# Mutating a nanobody against a Collinsella DUF961 protein

The starting design was a nanobody (VHH) modelled against a DUF961 domain-containing protein from Collinsella. All structures and binding effects described here are computed estimates that experiments would have to confirm.

Target sequence: MAYKLDLNGHRFFLAGNSIAYEYDRATNQRTDKIEGVRFDVVDLQNGYEHLNVLVAGAPTLLFDPDNDEIPTGTEVVFTNLNARPYVGRNGRIAVTASADACRLANQQRGKE

Starting nanobody: EVQLVESGGGLVQAGGSLRLSCVASGITLSNFQSAWYRQPPGNERDWVATILRDNPYYADSVKGRFTVSRDNAKNTLYLQMNSLEPEDTATYYCWDRRRQIWGQGTLVTVSS

In silico complex, binder last:
Amino acid sequence: MAYKLDLNGHRFFLAGNSIAYEYDRATNQRTDKIEGVRFDVVDLQNGYEHLNVLVAGAPTLLFDPDNDEIPTGTEVVFTNLNARPYVGRNGRIAVTASADACRLANQQRGKE
Amino acid sequence: EVQLVESGGGLVQAGGSLRLSCVASGITLSNFQSAWYRQPPGNERDWVATILRDNPYYADSVKGRFTVSRDNAKNTLYLQMNSLEPEDTATYYCWDRRRQIWGQGTLVTVSS
Repeated sequence: MAYKLDLNGHRFFLAGNSIAYEYDRATNQRTDKIEGVRFDVVDLQNGYEHLNVLVAGAPTLLFDPDNDEIPTGTEVVFTNLNARPYVGRNGRIAVTASADACRLANQQRGKE
Repeated sequence: EVQLVESGGGLVQAGGSLRLSCVASGITLSNFQSAWYRQPPGNERDWVATILRDNPYYADSVKGRFTVSRDNAKNTLYLQMNSLEPEDTATYYCWDRRRQIWGQGTLVTVSS
């Protein structure tokens, strides 16, 4: 059982999004099975450190990673953000994170 | 009024093909992101395919058999389904990012 980081109240700026693929642990290779979307965000309450958040399921991107620039200060909100520490390849503490959804903070649901 | 209308469903034997269409009215389909989902009888809605501008992405279960495309001049999203299997039986829905709306669905039944 692993400890979870408390990111409640944290604000995040989007730095990137990309299609996430599953890895085969036996071969240590990426498969062509889509896992979802990975969101690269900057945590405004943690020294502007980057956090990589997996949203599993359909690859619903907020921006086209090949053709769009993400405007500076694009804030996103996660549903059920869940983050836990692990020891990375370099022996330093890193964070793995997931969420049920990601949306633009100022996104409005149009009535029209 | 704003709506998405799917069509092209029906009964087909295993190994057969169908082409689904999704026509948007009252709204222009997003040039960025549109998708197909399906809901098998008694099950949750599953992601099938997404088109991001010109780049298609597919769920593992349909890769190589289904092709998603968009015709902006006709304001229509398509799903070409080949080599159909009984497990493809579902109500198929289109989704578009511009208004984040769903269509009414079209039933596809694949018999053995």

Residues are numbered sequentially along each chain, without an antibody numbering scheme.

The nanobody sat mainly on the target loop running from Ala58 to Asp64. In CDR1, Phe32 lay against target Leu61, Phe63 and Asp64, with Gln33 at target Thr60 and Leu61. Framework Tyr37 and Trp47 met target Ala58, and Trp47 also covered Pro59. In CDR2, Thr50 touched target Pro59, Arg53 formed a salt bridge with target Asp64, and Tyr57 rested on target Ile34. In CDR3, Trp95 met target Thr60, while Arg97 and Gln100 hydrogen-bonded to the target's Leu62 backbone and Gln107, respectively.

Each variant was built on the best design so far and compared with it.

## CDR1 at the target's central loop

The predicted outcome of Gln33→Val was a loss of binding. The binder's glutamine had leaned on target Thr60 and hydrogen-bonded to the backbone of target Leu61. Valine is shorter and has no polar side-chain group, so losing that bond is a plausible cause, although the variant could not be placed reliably on the target.

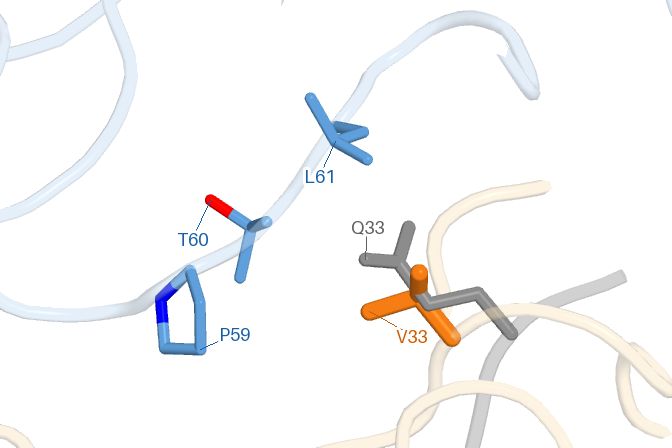
Gln33→Val beside target Pro59, Thr60 and Leu61, with the old side chain gray, the new one orange and target residues blue. Throughout, dashed lines are the polar contacts of just the one model drawn; the discussion ignores those that don't recur across predictions.

## CDR2 and the surface around it

As a variant of the starting design, Leu52→Gln/Tyr57→Ser was a weaker predicted binder. In CDR2, Leu52 had only grazed target Ile19 and Leu61, while Tyr57 lay on target Ile34. Both replacements put polar groups beside hydrophobic residues, but the pose was uncertain and their effects could not be separated.

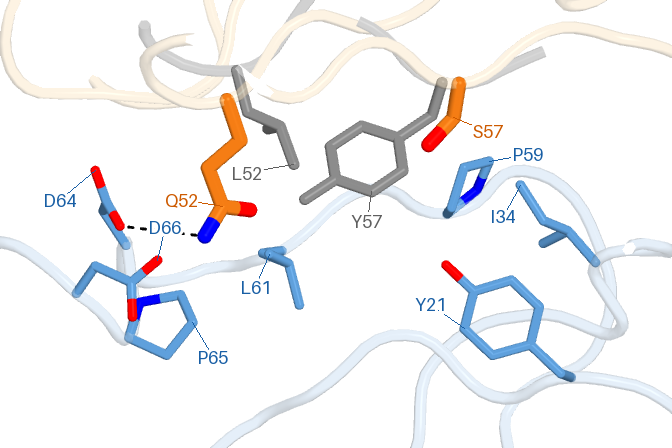
Leu52→Gln/Tyr57→Ser with target residues including Tyr21, Ile34, Leu61 and Asp64.

Tyr57→Phe was predicted to leave binding about unchanged, and the starting design was kept. Phenylalanine retains the ring that had met target Ile34 and lacks only the hydroxyl. The hydroxyl therefore seemed dispensable, though no dependable pose showed where the new ring sat.

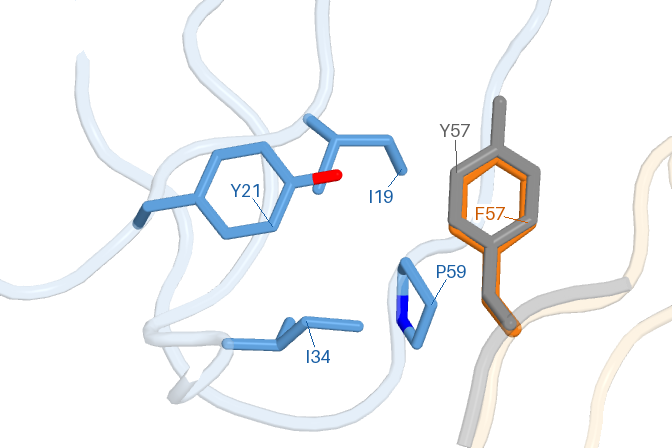
Tyr57→Phe near target Ile19, Tyr21, Ile34 and Pro59.

In the Tyr57→Gly variant, the computed interaction with the target was weakened. Glycine leaves no side chain to cover target Ile34 and makes the backbone more flexible. Its placement was unresolved, but the contrast with phenylalanine suggested that the ring mattered.

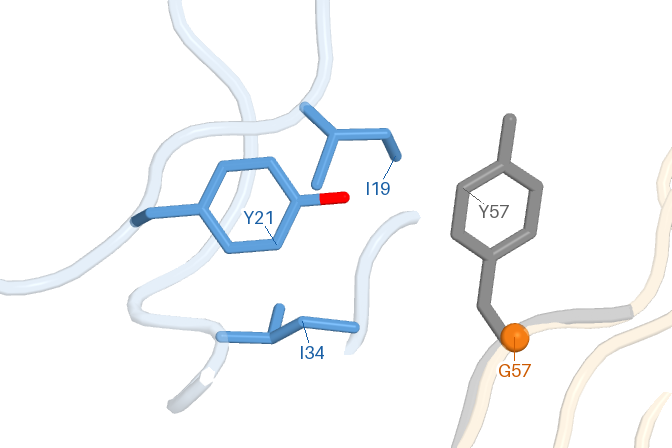
Tyr57→Gly laid onto the earlier design's pose, with target Ile19, Tyr21 and Ile34.

For Asn55→Ser, predicted affinity stayed roughly level, and the mutation was not kept. This CDR2 asparagine had no lasting contact with the target, so exchanging one small neutral residue for another probably had little to disturb. The serine variant's own contacts could not be established.

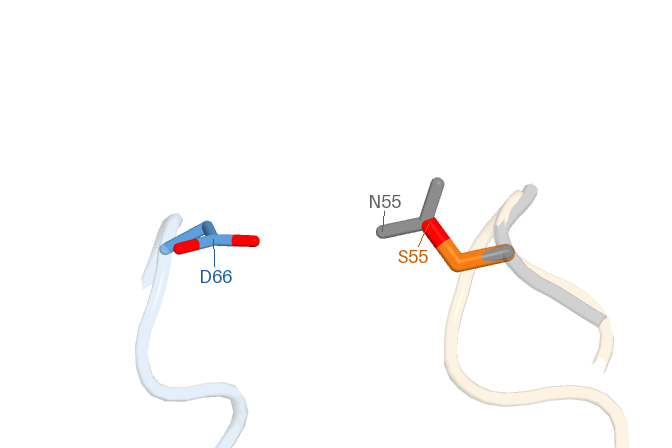
Asn55→Ser laid onto the earlier design's pose, with target Asp66.

The consequence of Asn55→Lys was stronger predicted binding. Where asparagine had made no stable contact, lysine formed a salt bridge with target Asp66. Its length and positive charge, both missing from serine, appeared to suit this acidic stretch of the loop. The variant became the best design so far, and Lys55 was carried forward.

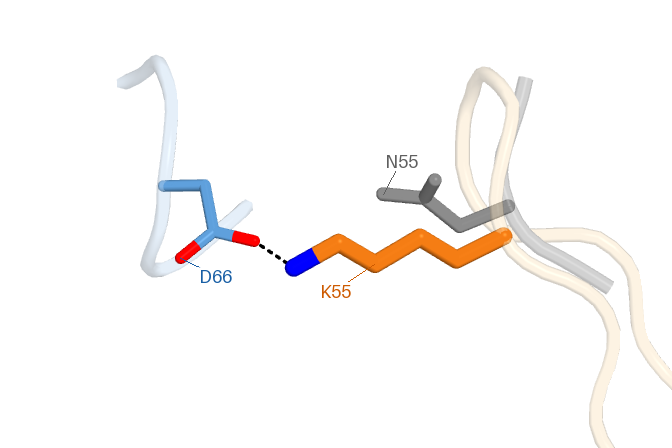
Asn55→Lys with target Asp66.

Thr50→Gly resulted in a predicted loss of binding. In the best design so far, the binder's threonine only brushed target Pro59, and the variant gave no trustworthy pose. So light a contact hardly explains the loss; threonine may also have helped hold CDR2 in shape.

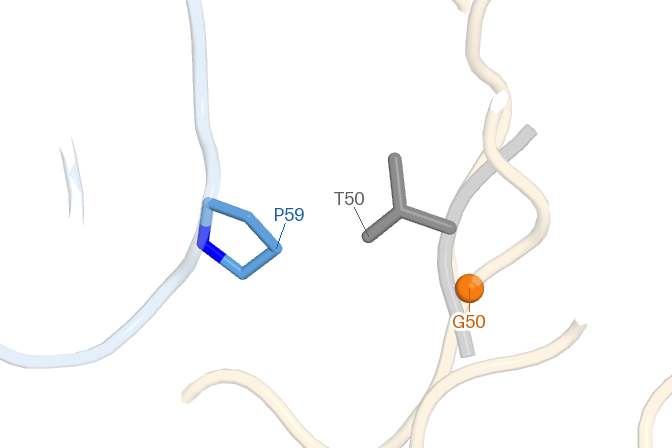
Thr50→Gly with target Pro59.

Leu52→Tyr made the nanobody a much weaker predicted binder. With Lys55 present, the binder's leucine had rested against target Leu61, a pairing of aliphatic side chains. A longer, rigid ring with a polar tip may have fitted that spot poorly, but the model was too uncertain to show how.

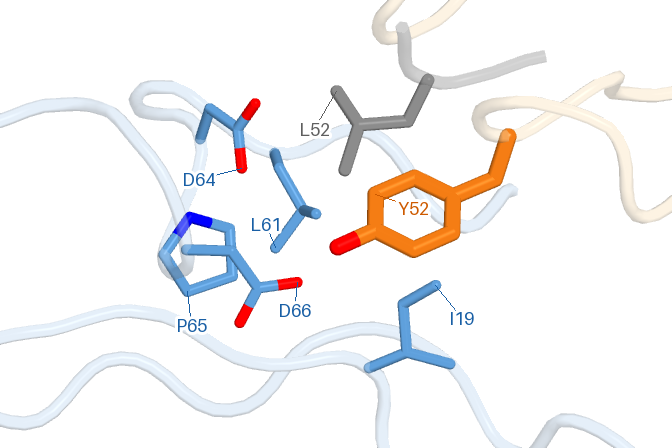
Leu52→Tyr among target Ile19, Leu61, Asp64, Pro65 and Asp66.

Tyr57→Asp was predicted to weaken binding greatly. By this stage the binder's tyrosine covered both Ile19, on a target strand, and target Ile34. No reliable pose emerged, but a short, charged side chain would cover these isoleucines poorly and would be costly to shield from water.

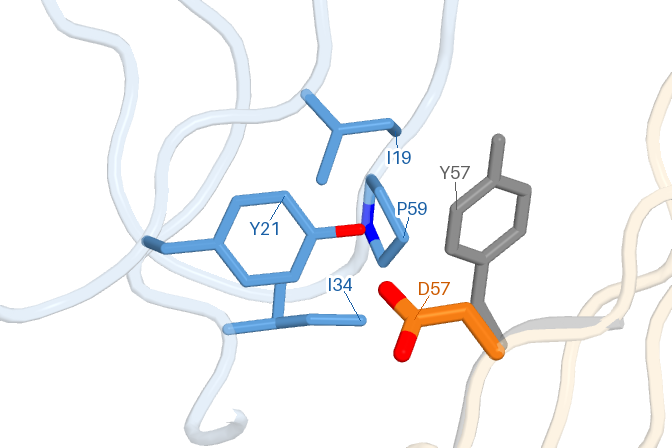
Tyr57→Asp laid onto the earlier design's pose, with target Ile19, Tyr21, Ile34 and Pro59.

With Arg53→Asp/Tyr57→Phe, the modelled interaction was weakened. The binder's Arg53 had formed salt bridges with target Asp64 and Asp68, where an aspartate would be expected to meet repulsion. Because phenylalanine at 57 had been tolerated in the starting design, the charge reversal was the likelier cause. It was not tested alone, however, and the new pose was undetermined.

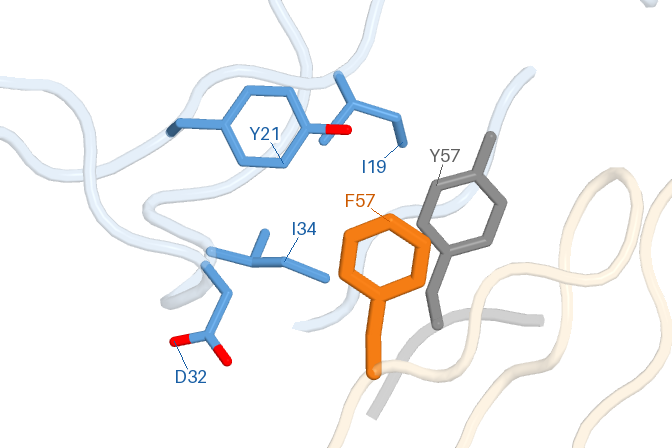
The Tyr57→Phe mutation of this variant, with target Ile19, Tyr21, Asp32 and Ile34.

Predicted affinity fell steeply for Leu52→Arg/Tyr57→Phe. Arginine brought a long, charged side chain to the place where leucine had met target Leu61, while phenylalanine kept a ring available for the target's isoleucines. Suspicion again fell on the less conservative mutation, though without a credible pose or a test of arginine alone.

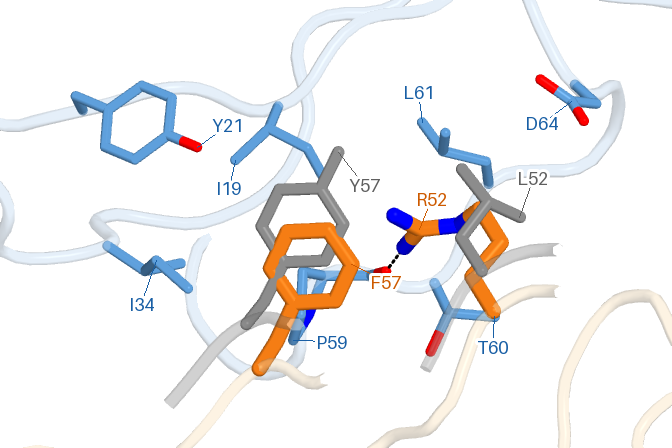
Leu52→Arg/Tyr57→Phe with target residues including Ile19, Ile34, Leu61 and Asp64.

Phe32→Tyr/Leu52→Trp led to weaker predicted binding. The binder's Phe32 had lain along target Leu61, Leu62, Phe63 and Asp64, whereas Tyr32 held no steady contact. Trp52 took over that stretch and hydrogen-bonded to the target's Leu61 backbone, and the pose shifted.

Binder Gln33 switched its hydrogen bond from the backbone of target Leu61 to that of Pro59, and binder Tyr37 left target Ala58. Lys55 gained a salt bridge to target Asp64, and Tyr57 reached target Pro59. The new contacts apparently did not repay those displaced, although neither mutation could be blamed individually.

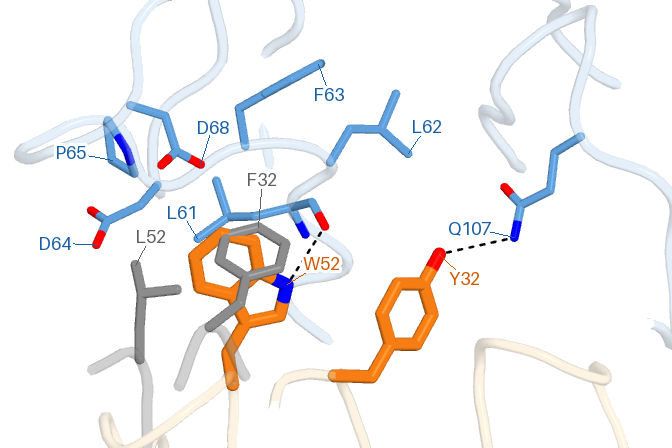
Phe32→Tyr/Leu52→Trp with target residues including Leu61, Leu62, Phe63 and Asp64.

## CDR3 beside target Thr60

The computed outcome of Arg97→Tyr was a gain in binding. In the best design so far, this CDR3 arginine only skimmed target Thr60, Leu61, Leu62 and Gln107. Tyrosine settled against Thr60, and elsewhere binder Lys55 added a salt bridge with target Asp64. A rigid ring may have suited this uncharged surface better than a flexible, charged chain. Tyr97 joined Lys55 in the new best design.

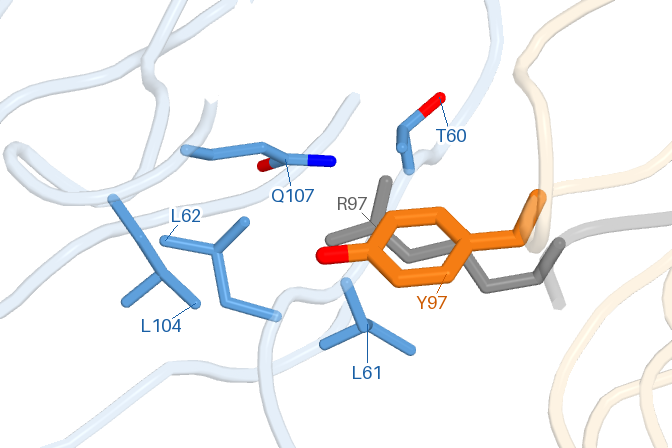
Arg97→Tyr with target Thr60, Leu61, Leu62, Leu104 and Gln107.

Set against that design, Tyr97→Phe was a weaker predicted binder. The ring now met target Phe63 instead of Thr60. Binder Phe32 traded target Leu62 for Pro65, Leu52 traded target Asp64 for Ile19, Gln33 lost its packing on target Thr60, and Thr50 gained target Pro59. The hydroxyl may have helped position the ring, but no hydrogen bond from it had been seen, so the contacts explained the loss only in part.

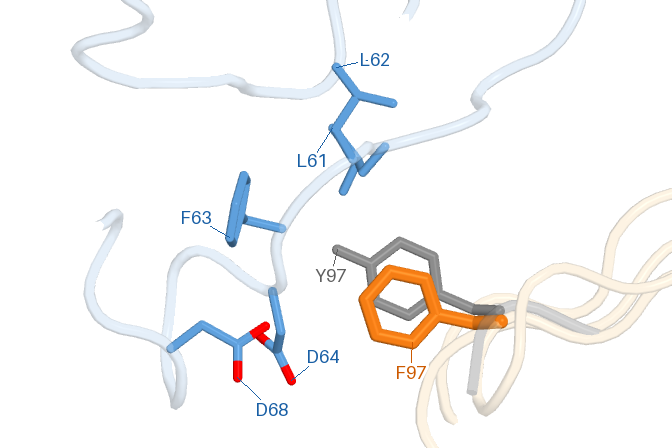
Tyr97→Phe with the old binder laid onto the new pose, showing target Leu61, Leu62, Phe63, Asp64 and Asp68.

## The CDR loops across the interface

Arg53→Ser/Tyr57→His was predicted to weaken binding sharply. Serine made no lasting contact where arginine had paired with target Asp64 and Asp68, and histidine kept target Ile34 but lost Ile19. The pose also moved. Binder Phe32, Gln33 and Trp47 lost packing on target Leu62, Thr60 and Ile34, respectively, which new contacts from Phe32, Tyr37 and Thr50 apparently could not offset. Either mutation, or both, could have been responsible.

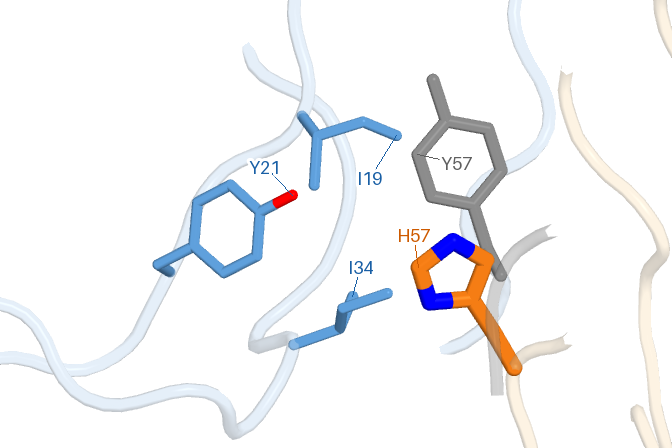
The Tyr57→His mutation of this variant, with target Ile19, Tyr21 and Ile34.

In the Thr28→Ile/Gln100→Asp variant, the predicted interaction was strengthened. Position 28, in CDR1, had no steady target contact before or after. In CDR3, glutamine had scarcely reached target Gln107, whereas aspartate lay against target Arg109 and formed a salt bridge with it. Binder Tyr97 gained a hydrogen bond to target Gln107, and the backbones of binder Arg99 and target Gly110 hydrogen-bonded, although Phe32 lost target Leu61.

Engaging the target's C-terminal stretch was a plausible source of the gain, but the mutations were not tested separately. Both were carried into the new best design.

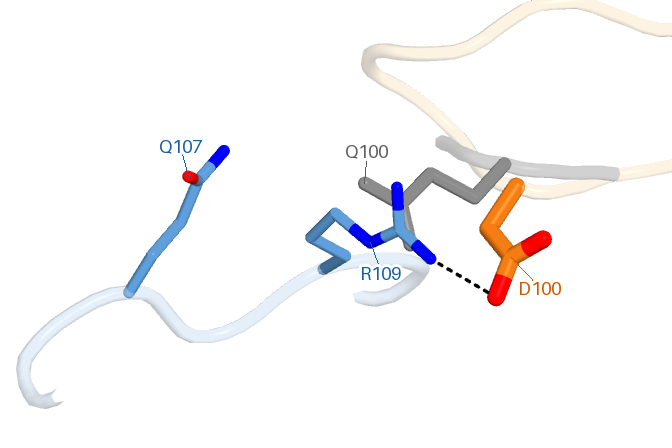
The Gln100→Asp mutation of this variant, with target Gln107 and Arg109.

For Phe32→Leu/Tyr57→Thr, predicted affinity dropped a long way. The binder's Phe32 had covered target Leu62 and Phe63, and Tyr57 had covered target Ile19 and Ile34. Smaller side chains probably reduced packing at both hydrophobic patches, but the binding geometry was unclear and the share of each mutation unknown.

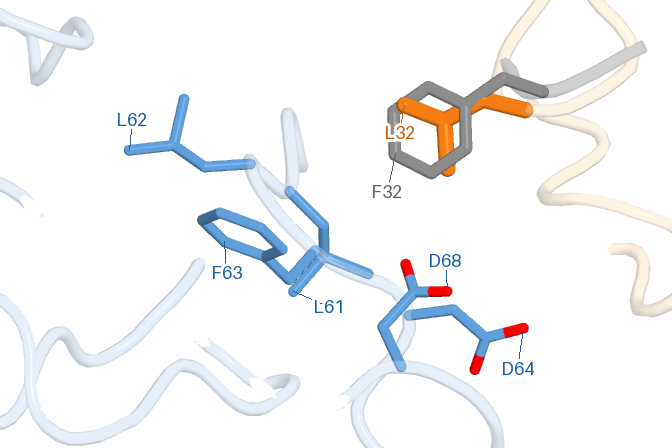
The Phe32→Leu mutation laid onto the earlier design's pose, with target Leu61, Leu62, Phe63, Asp64 and Asp68.

The consequence of Tyr57→Lys/Asp100→Thr was much weaker predicted binding. Lysine still lay on target Ile19 and Ile34, though it brought a charge to that hydrophobic patch, and threonine lost the salt bridge to target Arg109. Binder Leu52 and Lys55 also lost their contacts with target Asp64, and Tyr97 exchanged packing on target Thr60 for a hydrogen bond to the Leu62 backbone. Added packing by binder Phe32 and Trp95 seemingly did not compensate. The loss could not be assigned to one mutation.

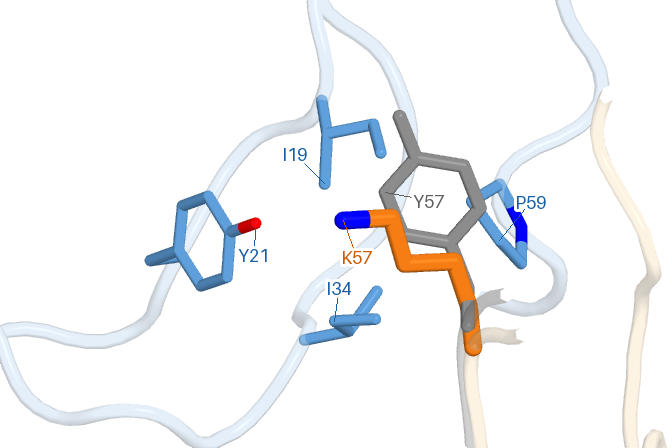
The Tyr57→Lys mutation of this variant, with target Ile19, Tyr21, Ile34 and Pro59.

## The resulting interface

The best design overall carried Thr28→Ile/Asn55→Lys/Arg97→Tyr/Gln100→Asp. It was predicted to bind far better than the starting nanobody, and its interface was modelled with confidence.

Final nanobody: EVQLVESGGGLVQAGGSLRLSCVASGIILSNFQSAWYRQPPGNERDWVATILRDKPYYADSVKGRFTVSRDNAKNTLYLQMNSLEPEDTATYYCWDYRRDIWGQGTLVTVSS

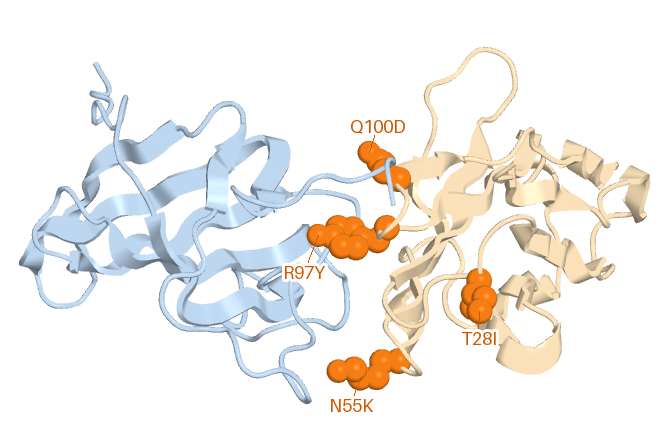
The whole final complex, with the target pale blue, the binder pale orange and the side chains that differ from the start as orange spheres.

Along the target's central loop, the predictions favored keeping binder Phe32 on Leu62 and Phe63, and binder Gln33 as a hydrogen-bond donor to the Leu61 backbone. Framework Tyr37 and Trp47 supported this region but were never mutated. They also favored retaining binder Thr50 and Leu52: glycine at 50 fared worse, as did every variant with a polar, charged or aromatic replacement at 52, mostly in combination with another mutation.

At target Ile19 and Ile34, the predictions favored tyrosine at binder position 57, with phenylalanine tolerated in the starting design. Glycine and aspartate each reduced predicted binding there. At target Asp64, Asp66 and Asp68, they favored long, positive side chains, supplied by binder Arg53 and Lys55.

In CDR3, they favored tyrosine at 97 over arginine or phenylalanine. It ended up against target Thr60, Leu62 and Arg109 and hydrogen-bonded to Gln107. An acidic residue at binder position 100 appeared to suit target Arg109, although that mutation was never isolated. Overall, the predictions favored aromatic rings on the hydrophobic patches and complementary charges beside them, and argued against shrinking those rings, placing charge on the isoleucines or giving up the salt bridges.